A phenylalanine on one strand of the target lies at the middle of this binding site, with a leucine close by and acidic and basic side chains all around. The target is acyl-coenzyme A thioesterase 13 from spider mites (Tetranychidae), and the binder is a 121-residue nanobody.

Target sequence: MSTPVLSVIRTLMKKRIERDNFDKILEKVVITNAGQGKLTAEMIVGQEHSNRSQNIHGGLIATLIDVLSTLALASTDVESSPDLNNFTESASASVQLNVTYIRPVSVGQTLLIECNTLNRGRTMAYLSVDLFNKNDGKLIARGSHTKILFTKTHSE

Starting nanobody: DVQLQESGGGSVQAGGSLTLSCTASGLVYRIKTFGWYRQAPGKERELIATIFRSGTTNYKDSVQGRFIITRDNTGDNTKSTVTLQMNRLKPEDTAVYYCNTLAGEDTSETWGQGTRVTVSS

Predicted complex (target, then binder):
């Protein structure tokens, strides 16, 4: 079941994957919920996501944190938008990304990603992400992401 | 410190239903994930159902479609009730059932006494 906010966020994700070859590695991510600065997503770990030990690559975990927490933040823009047909995401840039790696996740297992906006001020946003192995419920990584926000303008 | 209390076990005939409850208290607002486990005689304890703070659930194949895990955080932030609705019970579901938290560094690996479920033919 999809909400209007979830639908817009899924469209933003699709556009990122289509426009940016680097983000294409995320094409198997399924966003299952989004709104109020929160986002939940899942991905089955495939060979293309793995390191030499057949576990998810640490750099990919960092990429997931970066991209998905930004979309969690974008859900607040979607909810405040007067016209979802002409929605424009606020311009922003990452200023800090931190990852604590705790446990591996093997090829074939399902990664559960839970993103939250901790605080959004006028100029800064503070985001968090927890990543779990959905199969055994254990925390595999924790990230924080700080973004600087620019004055909202029309963009393409 | 999280305190866990399981209840709701008992004896039922095959095909019947039971509802297990787990009351978690203490630092509940810091708990991100709950799981139900079971241990049959002579076997290792196994995770059978998980609920994450987001409401996402996961089930072991042997219980998928028959068991439903739910989480109720209504009321104050210091308590949570996690429920396991068990339907279409089979003799092989006979075990002691435990709840526990699965969230990483903020959780204790403390186990409760469990609640016994016996399913007769």
């Amino acid at each position: 079941m999809s909400t209007p906010v979830l639908s817009v966020i899924r469209t933003l994700m699709k556009k990122r994957i289509e426009r940016d070859n680097f983000d294409k590695i995320l094409e198997k991510v399924v966003i299952t919920n989004a709104g109020q600065g929160k986002l939940t997503a899942e991905m089955i770990v495939g060979q293309e996501h793995s390191n030499r030990s057949q576990n998810i690559h640490g750099g990919l975990i960092a990429t997931l944190i970066d991209v998905l927490s930004t979309l969690a933040l974008a859900s607040t823009d979607v909810e405040s938008s007067p016209d979802l047909n002409n929605f424009t995401e606020s311009a922003s840039a990452s200023v800090q990304l931190n990852v604590t790696y705790i446990r591996p996740v093997s090829v074939g297992q399902t990664l559960l990603i839970e993103c939250n906006t901790l605080n959004r001020g006028r100029t800064m946003a503070y985001l968090s992400v927890d990543l779990f192995n959905k199969n055994d419920g254990k925390l595999i990584a924790r990230g924080s992401h700080t973004k600087i926000l620019f004055t909202k303008t029309h963009s393409e | 410190d999280v305190q866990l209390q399981e209840s709701g076990g008992g004896s039922v005939q095959a095909g019947g239903s039971l509802t297990l409850s787990c009351t978690a208290s203490g630092l509940v607002y810091r708990i991100k994930t709950f799981g139900w486990y079971r241990q049959a005689p002579g076997k290792e304890r196994e995770l059978i159902a998980t609920i994450f703070r987001s409401g996402t659930t996961n089930y072991k194949d042997s219980v998928q479609g028959r068991f439903i895990i739910t989480r109720d955080n209504t009321g104050d932030n210091t308590k949570s009730t996690v429920t396991l609705q068990m339907n279409r019970l089979k003799p092989e579901d006979t075990a002691v059932y435990y709840c526990n938290t699965l969230a990483g560094e903020d959780t204790s690996e403390t186990w409760g006494q469990g609640t016994r479920v016996t399913v007769s033919s």

Numbering runs sequentially along each chain, with no antibody scheme. The phenylalanine is the target's F132, and the site spans several strands and the K134 to D136 loop. Every structure and outcome here is computed, and none is measured in an assay. Each mutant makes one substitution in the incumbent, the best design so far, and is compared with it.

The first mutant is F52M, in the nanobody's CDR2, where F52 rests against the target's L112, F132, K134 and G137. Given F52M, the model expects greatly diminished binding, so the starting design stays. The mutant has no reliable pose. Methionine is hydrophobic too, but a flexible chain probably cannot cover this patch as a flat ring does.

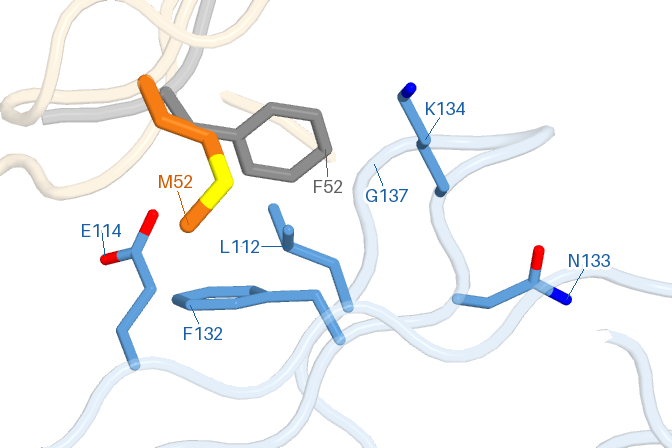
F52M near the target's L112, F132, K134 and G137, with the old side chain gray, the new one orange and target residues blue. The close-ups each come from a single predicted structure, whose polar contacts are dashed; the discussion ignores those that don't recur across predictions.

T56G removes a CDR2 side chain that leans on the target's L112. On a quick pass, it seems to hurt predicted binding badly, and it is dropped. The model cannot place this mutant with confidence. Glycine may both uncover the leucine and loosen the backbone near the binder's F52.

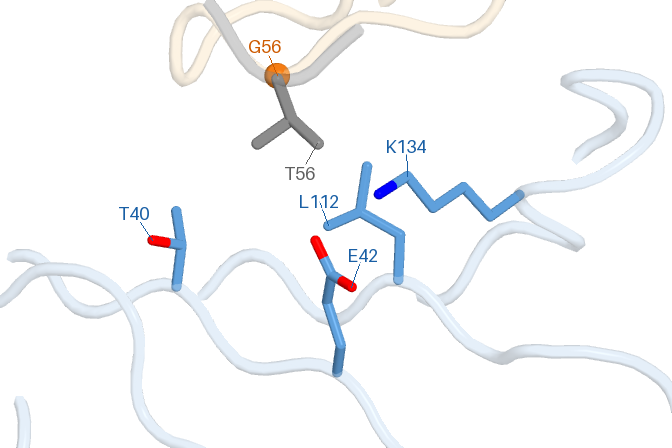
T56G with the target's T40, E42, L112 and K134.

R53N, also in CDR2, replaces an arginine that only grazes the target's E114. Summed up in a word, the prediction is better, and by a wide margin, so R53N enters the incumbent. The asparagine also just grazes E114, leaving the gain unexplained by contacts. Perhaps a long, charged side chain with no firm partner is a burden here.

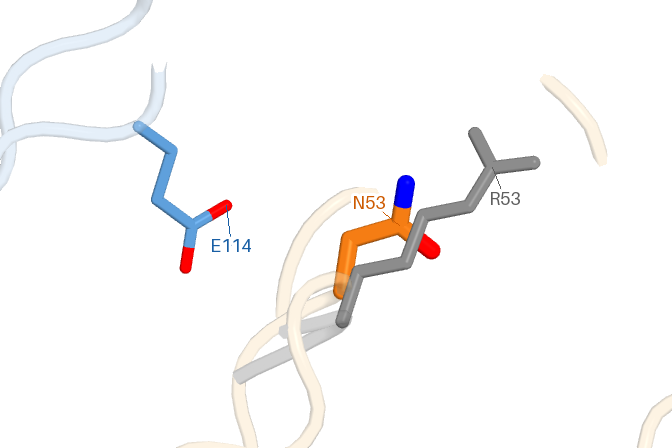
R53N beside the target's E114.

V28I adds a carbon to a CDR1 residue with no lasting contact to the target. The predicted call is that it does next to nothing to binding, and V28 stays. Isoleucine finds no partner either, as one might expect for a conservative substitution away from the interface.

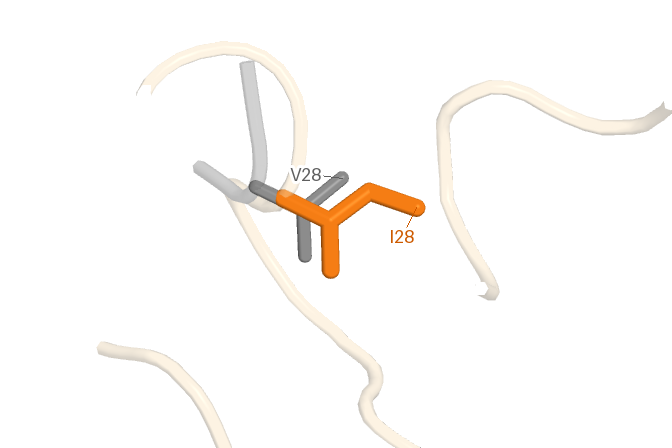
V28I, with no target residue near enough to draw.

Now to CDR3 and T107G, where the threonine makes no consistent contact with the target. Predicted binding gets better, and T107G joins R53N in the incumbent. The glycine brushes the target's R103 and L139. The binder's L102 shifts from the target's G137 to K138, while its K32 and E105 pack against their salt-bridge partners, D130 and R142. Losing the side chain may let CDR3 settle closer.

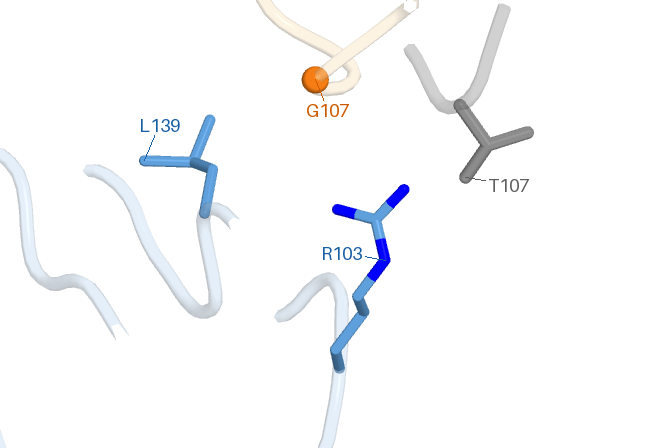
T107G with the target's R103 and L139.

S54T adds a methyl group in CDR2. The serine sits against the target's T40 and E114 and makes two kinds of hydrogen bond to E114, one involving backbone. Given S54T, the model expects sharply diminished binding, so the serine stays. Threonine still touches E114 and hydrogen-bonds to it, but the backbone bond and the T40 contact go, as does the packing of the binder's K32 on D130. A branch so near the backbone may hold the loop off the strand.

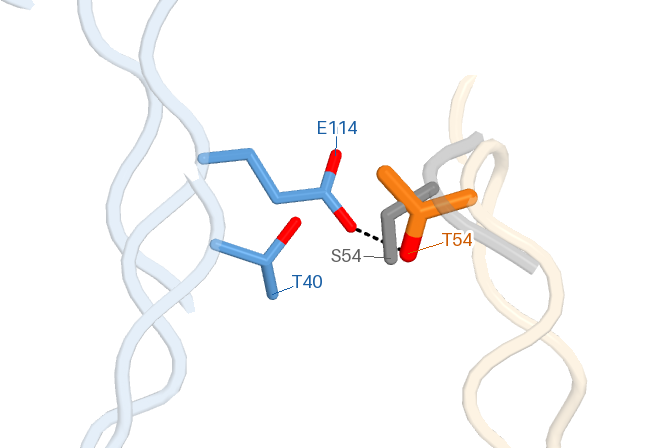
S54T beside the target's T40 and E114.

F52M comes up again, now on the incumbent carrying R53N+T107G, where the ring still touches the target's L112, F132, K134 and G137. Here too it seems to hurt predicted binding severely, and it is discarded. Again no dependable pose emerges, which suggests that gains elsewhere cannot make up for the ring.

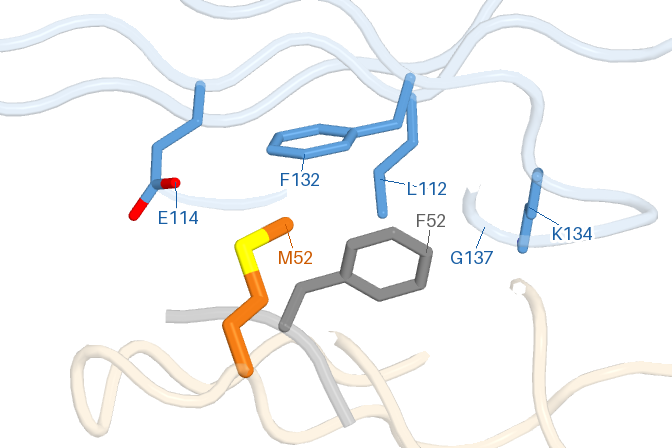
F52M with the target's L112, E114, F132, K134 and G137.

G104E puts an acid in CDR3, in place of a glycine that skims the target's L139. In a word, the prediction is neutral, and G104 is kept. The glutamate also only skims L139, while contacts around it trade places. The binder's A103 meets F132 as T33 leaves it, L102 returns from K138 to G137, and G107 gains a backbone hydrogen bond to the target's R103. These exchanges may simply cancel.

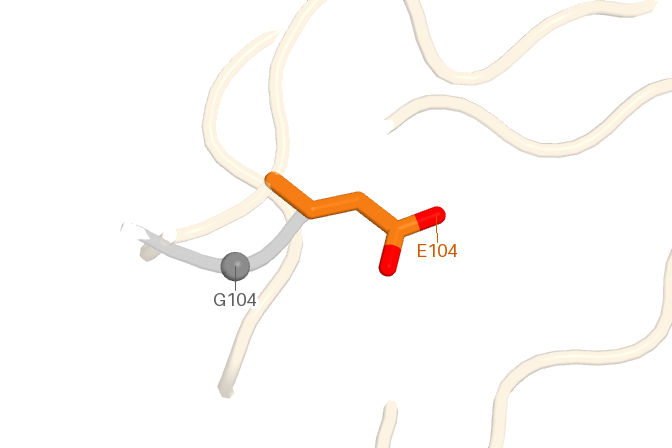
G104E, with no target residue in drawing range.

T33D changes a CDR1 threonine that lies against the target's F132. The predicted call is that it reduces binding drastically, so the incumbent stands. No convincing pose is found. A carboxylate pressed against an aromatic ring would give up water for little return, and the target's nearby E114 may repel it.

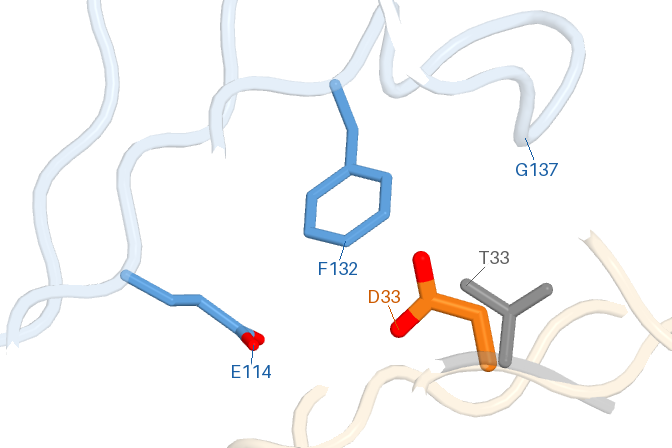
T33D near the target's E114, F132 and G137.

S54H returns to the serine that touches the target's T40 and hydrogen-bonds to E114. This time predicted binding gets better, and the incumbent becomes R53N+S54H+T107G. Histidine keeps the backbone hydrogen bond to E114, packs against E114 and K38, and hydrogen-bonds to T40 and N116. The binder's N53 also gains a backbone hydrogen bond to E114. Unlike threonine, histidine is unbranched at its first side-chain carbon, which may let the loop stay close while the polar ring reaches new partners.

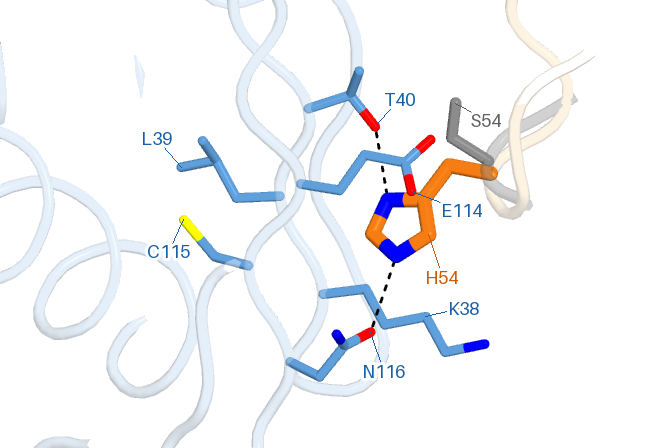
S54H among the target's K38, T40, E114 and N116.

L102M swaps one hydrophobic residue for another in CDR3, where leucine lies on the target's K138 and L139. Given L102M, the model expects essentially unaltered binding, and the leucine stays. Methionine touches the same two residues, so this spot appears relaxed about exact shape.

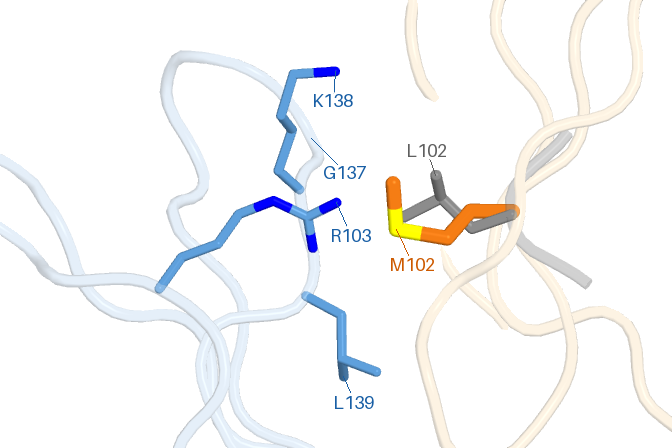
L102M with the target's R103, G137, K138 and L139.

T33S trims a methyl group from the threonine resting on the target's F132. At a glance it seems neutral for predicted binding, and it is not adopted. Serine gives up F132 and just reaches G137, while the binder's K32 no longer sits close to the like-charged R142. Since the F132 contact appears dispensable here, the trouble with aspartate was more likely its charge.

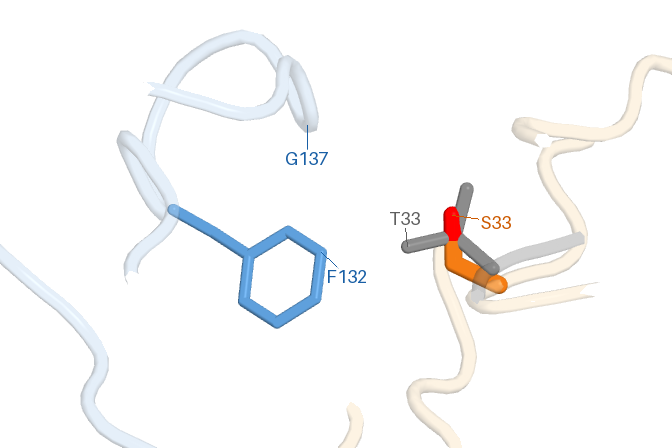
T33S beside the target's F132 and G137.

F52E puts a charge in place of the ring covering the target's L112, F132, K134 and G137. The one-word prediction is worse, and greatly so, which leaves F52 in place. The model finds no pose it trusts. The target's K134 might seem a partner for glutamate, but an acid is probably a poor match for the leucine and phenylalanine beside it.

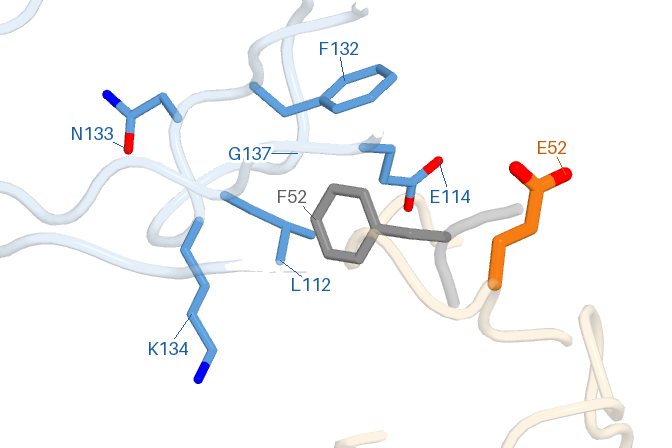
F52E with the target's L112, E114, F132, K134 and G137.

F52S exchanges that same ring, with its four target neighbors, for a small hydroxyl side chain. The predicted call is that it reduces binding heavily, and the incumbent is unchanged. This mutant also lacks a credible pose. With hydrophobic, acidic and small polar replacements all faring poorly, the ring's breadth and shape seem to be what count.

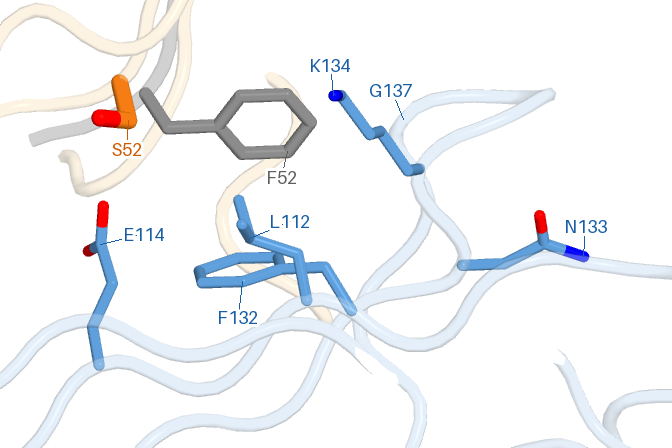
F52S near the target's L112, F132, K134 and G137.

G107E restores a side chain to the CDR3 position where glycine brushes the target's R103 and L139. Predicted binding gets much worse, so glycine stays. The glutamate forms no stable contact, even with R103, and the binder's L102 loses its hold on K138. That contact was also absent with threonine here, suggesting that the loop needs glycine's small size or backbone freedom.

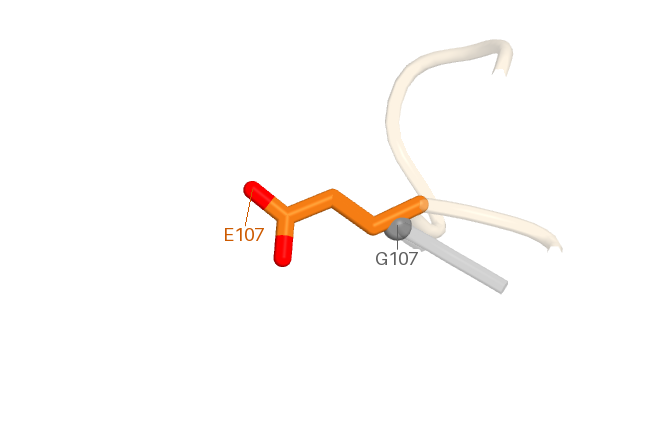
G107E, with no target residue close enough to show.

K32Y replaces a CDR1 lysine that forms a salt bridge with the target's D130 and packs against D130 and F132, though it also sits near the positive R142. Given K32Y, the model expects markedly diminished binding, and the lysine stays. Tyrosine makes no persistent target contact, and the salt bridge between the binder's E109 and the target's K138 disappears too. The pairing with D130 probably outweighs any repulsion from R142.

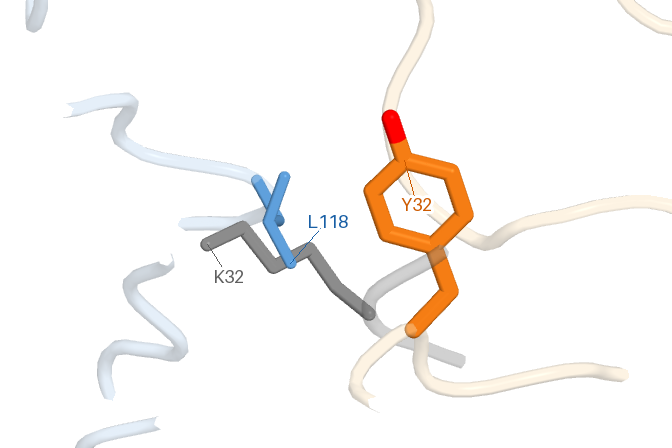
K32Y with the target's L118.

The best design overall is R53N+S54H+T107G. It has a confidently modelled interface and is predicted to bind far better than the starting nanobody.

Final sequence: DVQLQESGGGSVQAGGSLTLSCTASGLVYRIKTFGWYRQAPGKERELIATIFNHGTTNYKDSVQGRFIITRDNTGDNTKSTVTLQMNRLKPEDTAVYYCNTLAGEDGSETWGQGTRVTVSS

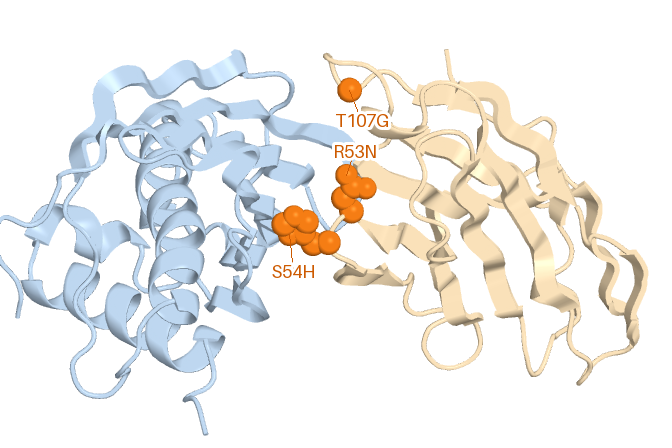
The final complex, with the target pale blue, the binder pale orange and the side chains that differ from the start as orange spheres.

For this target, the predictions favor an interface centered on CDR2. The binder's F52 supplies a flat hydrophobic ring for the target's L112, F132, K134 and G137, and T56 helps cover L112. Position 53 does better with asparagine than arginine. Position 54 suits histidine, whose polar ring reaches the target's K38, T40 and N116 while the loop stays bonded to E114.

Around that center, the predictions favor lysine at the binder's position 32 to pair with the target's D130, a small uncharged residue at 33, leucine or methionine at 102, and glycine at 107. The model also shows the binder's E105 and E109 pairing with R142 and K138, and its L47 and N58 meeting the K134 to D136 loop, though no mutant tests these. Positions 28 and 104 tolerate the substitutions tried. The things to avoid are losing the ring at 52, the lysine at 32 or the side chain at 56, branching close to the backbone at 54, and placing an acid at 33, 52 or 107.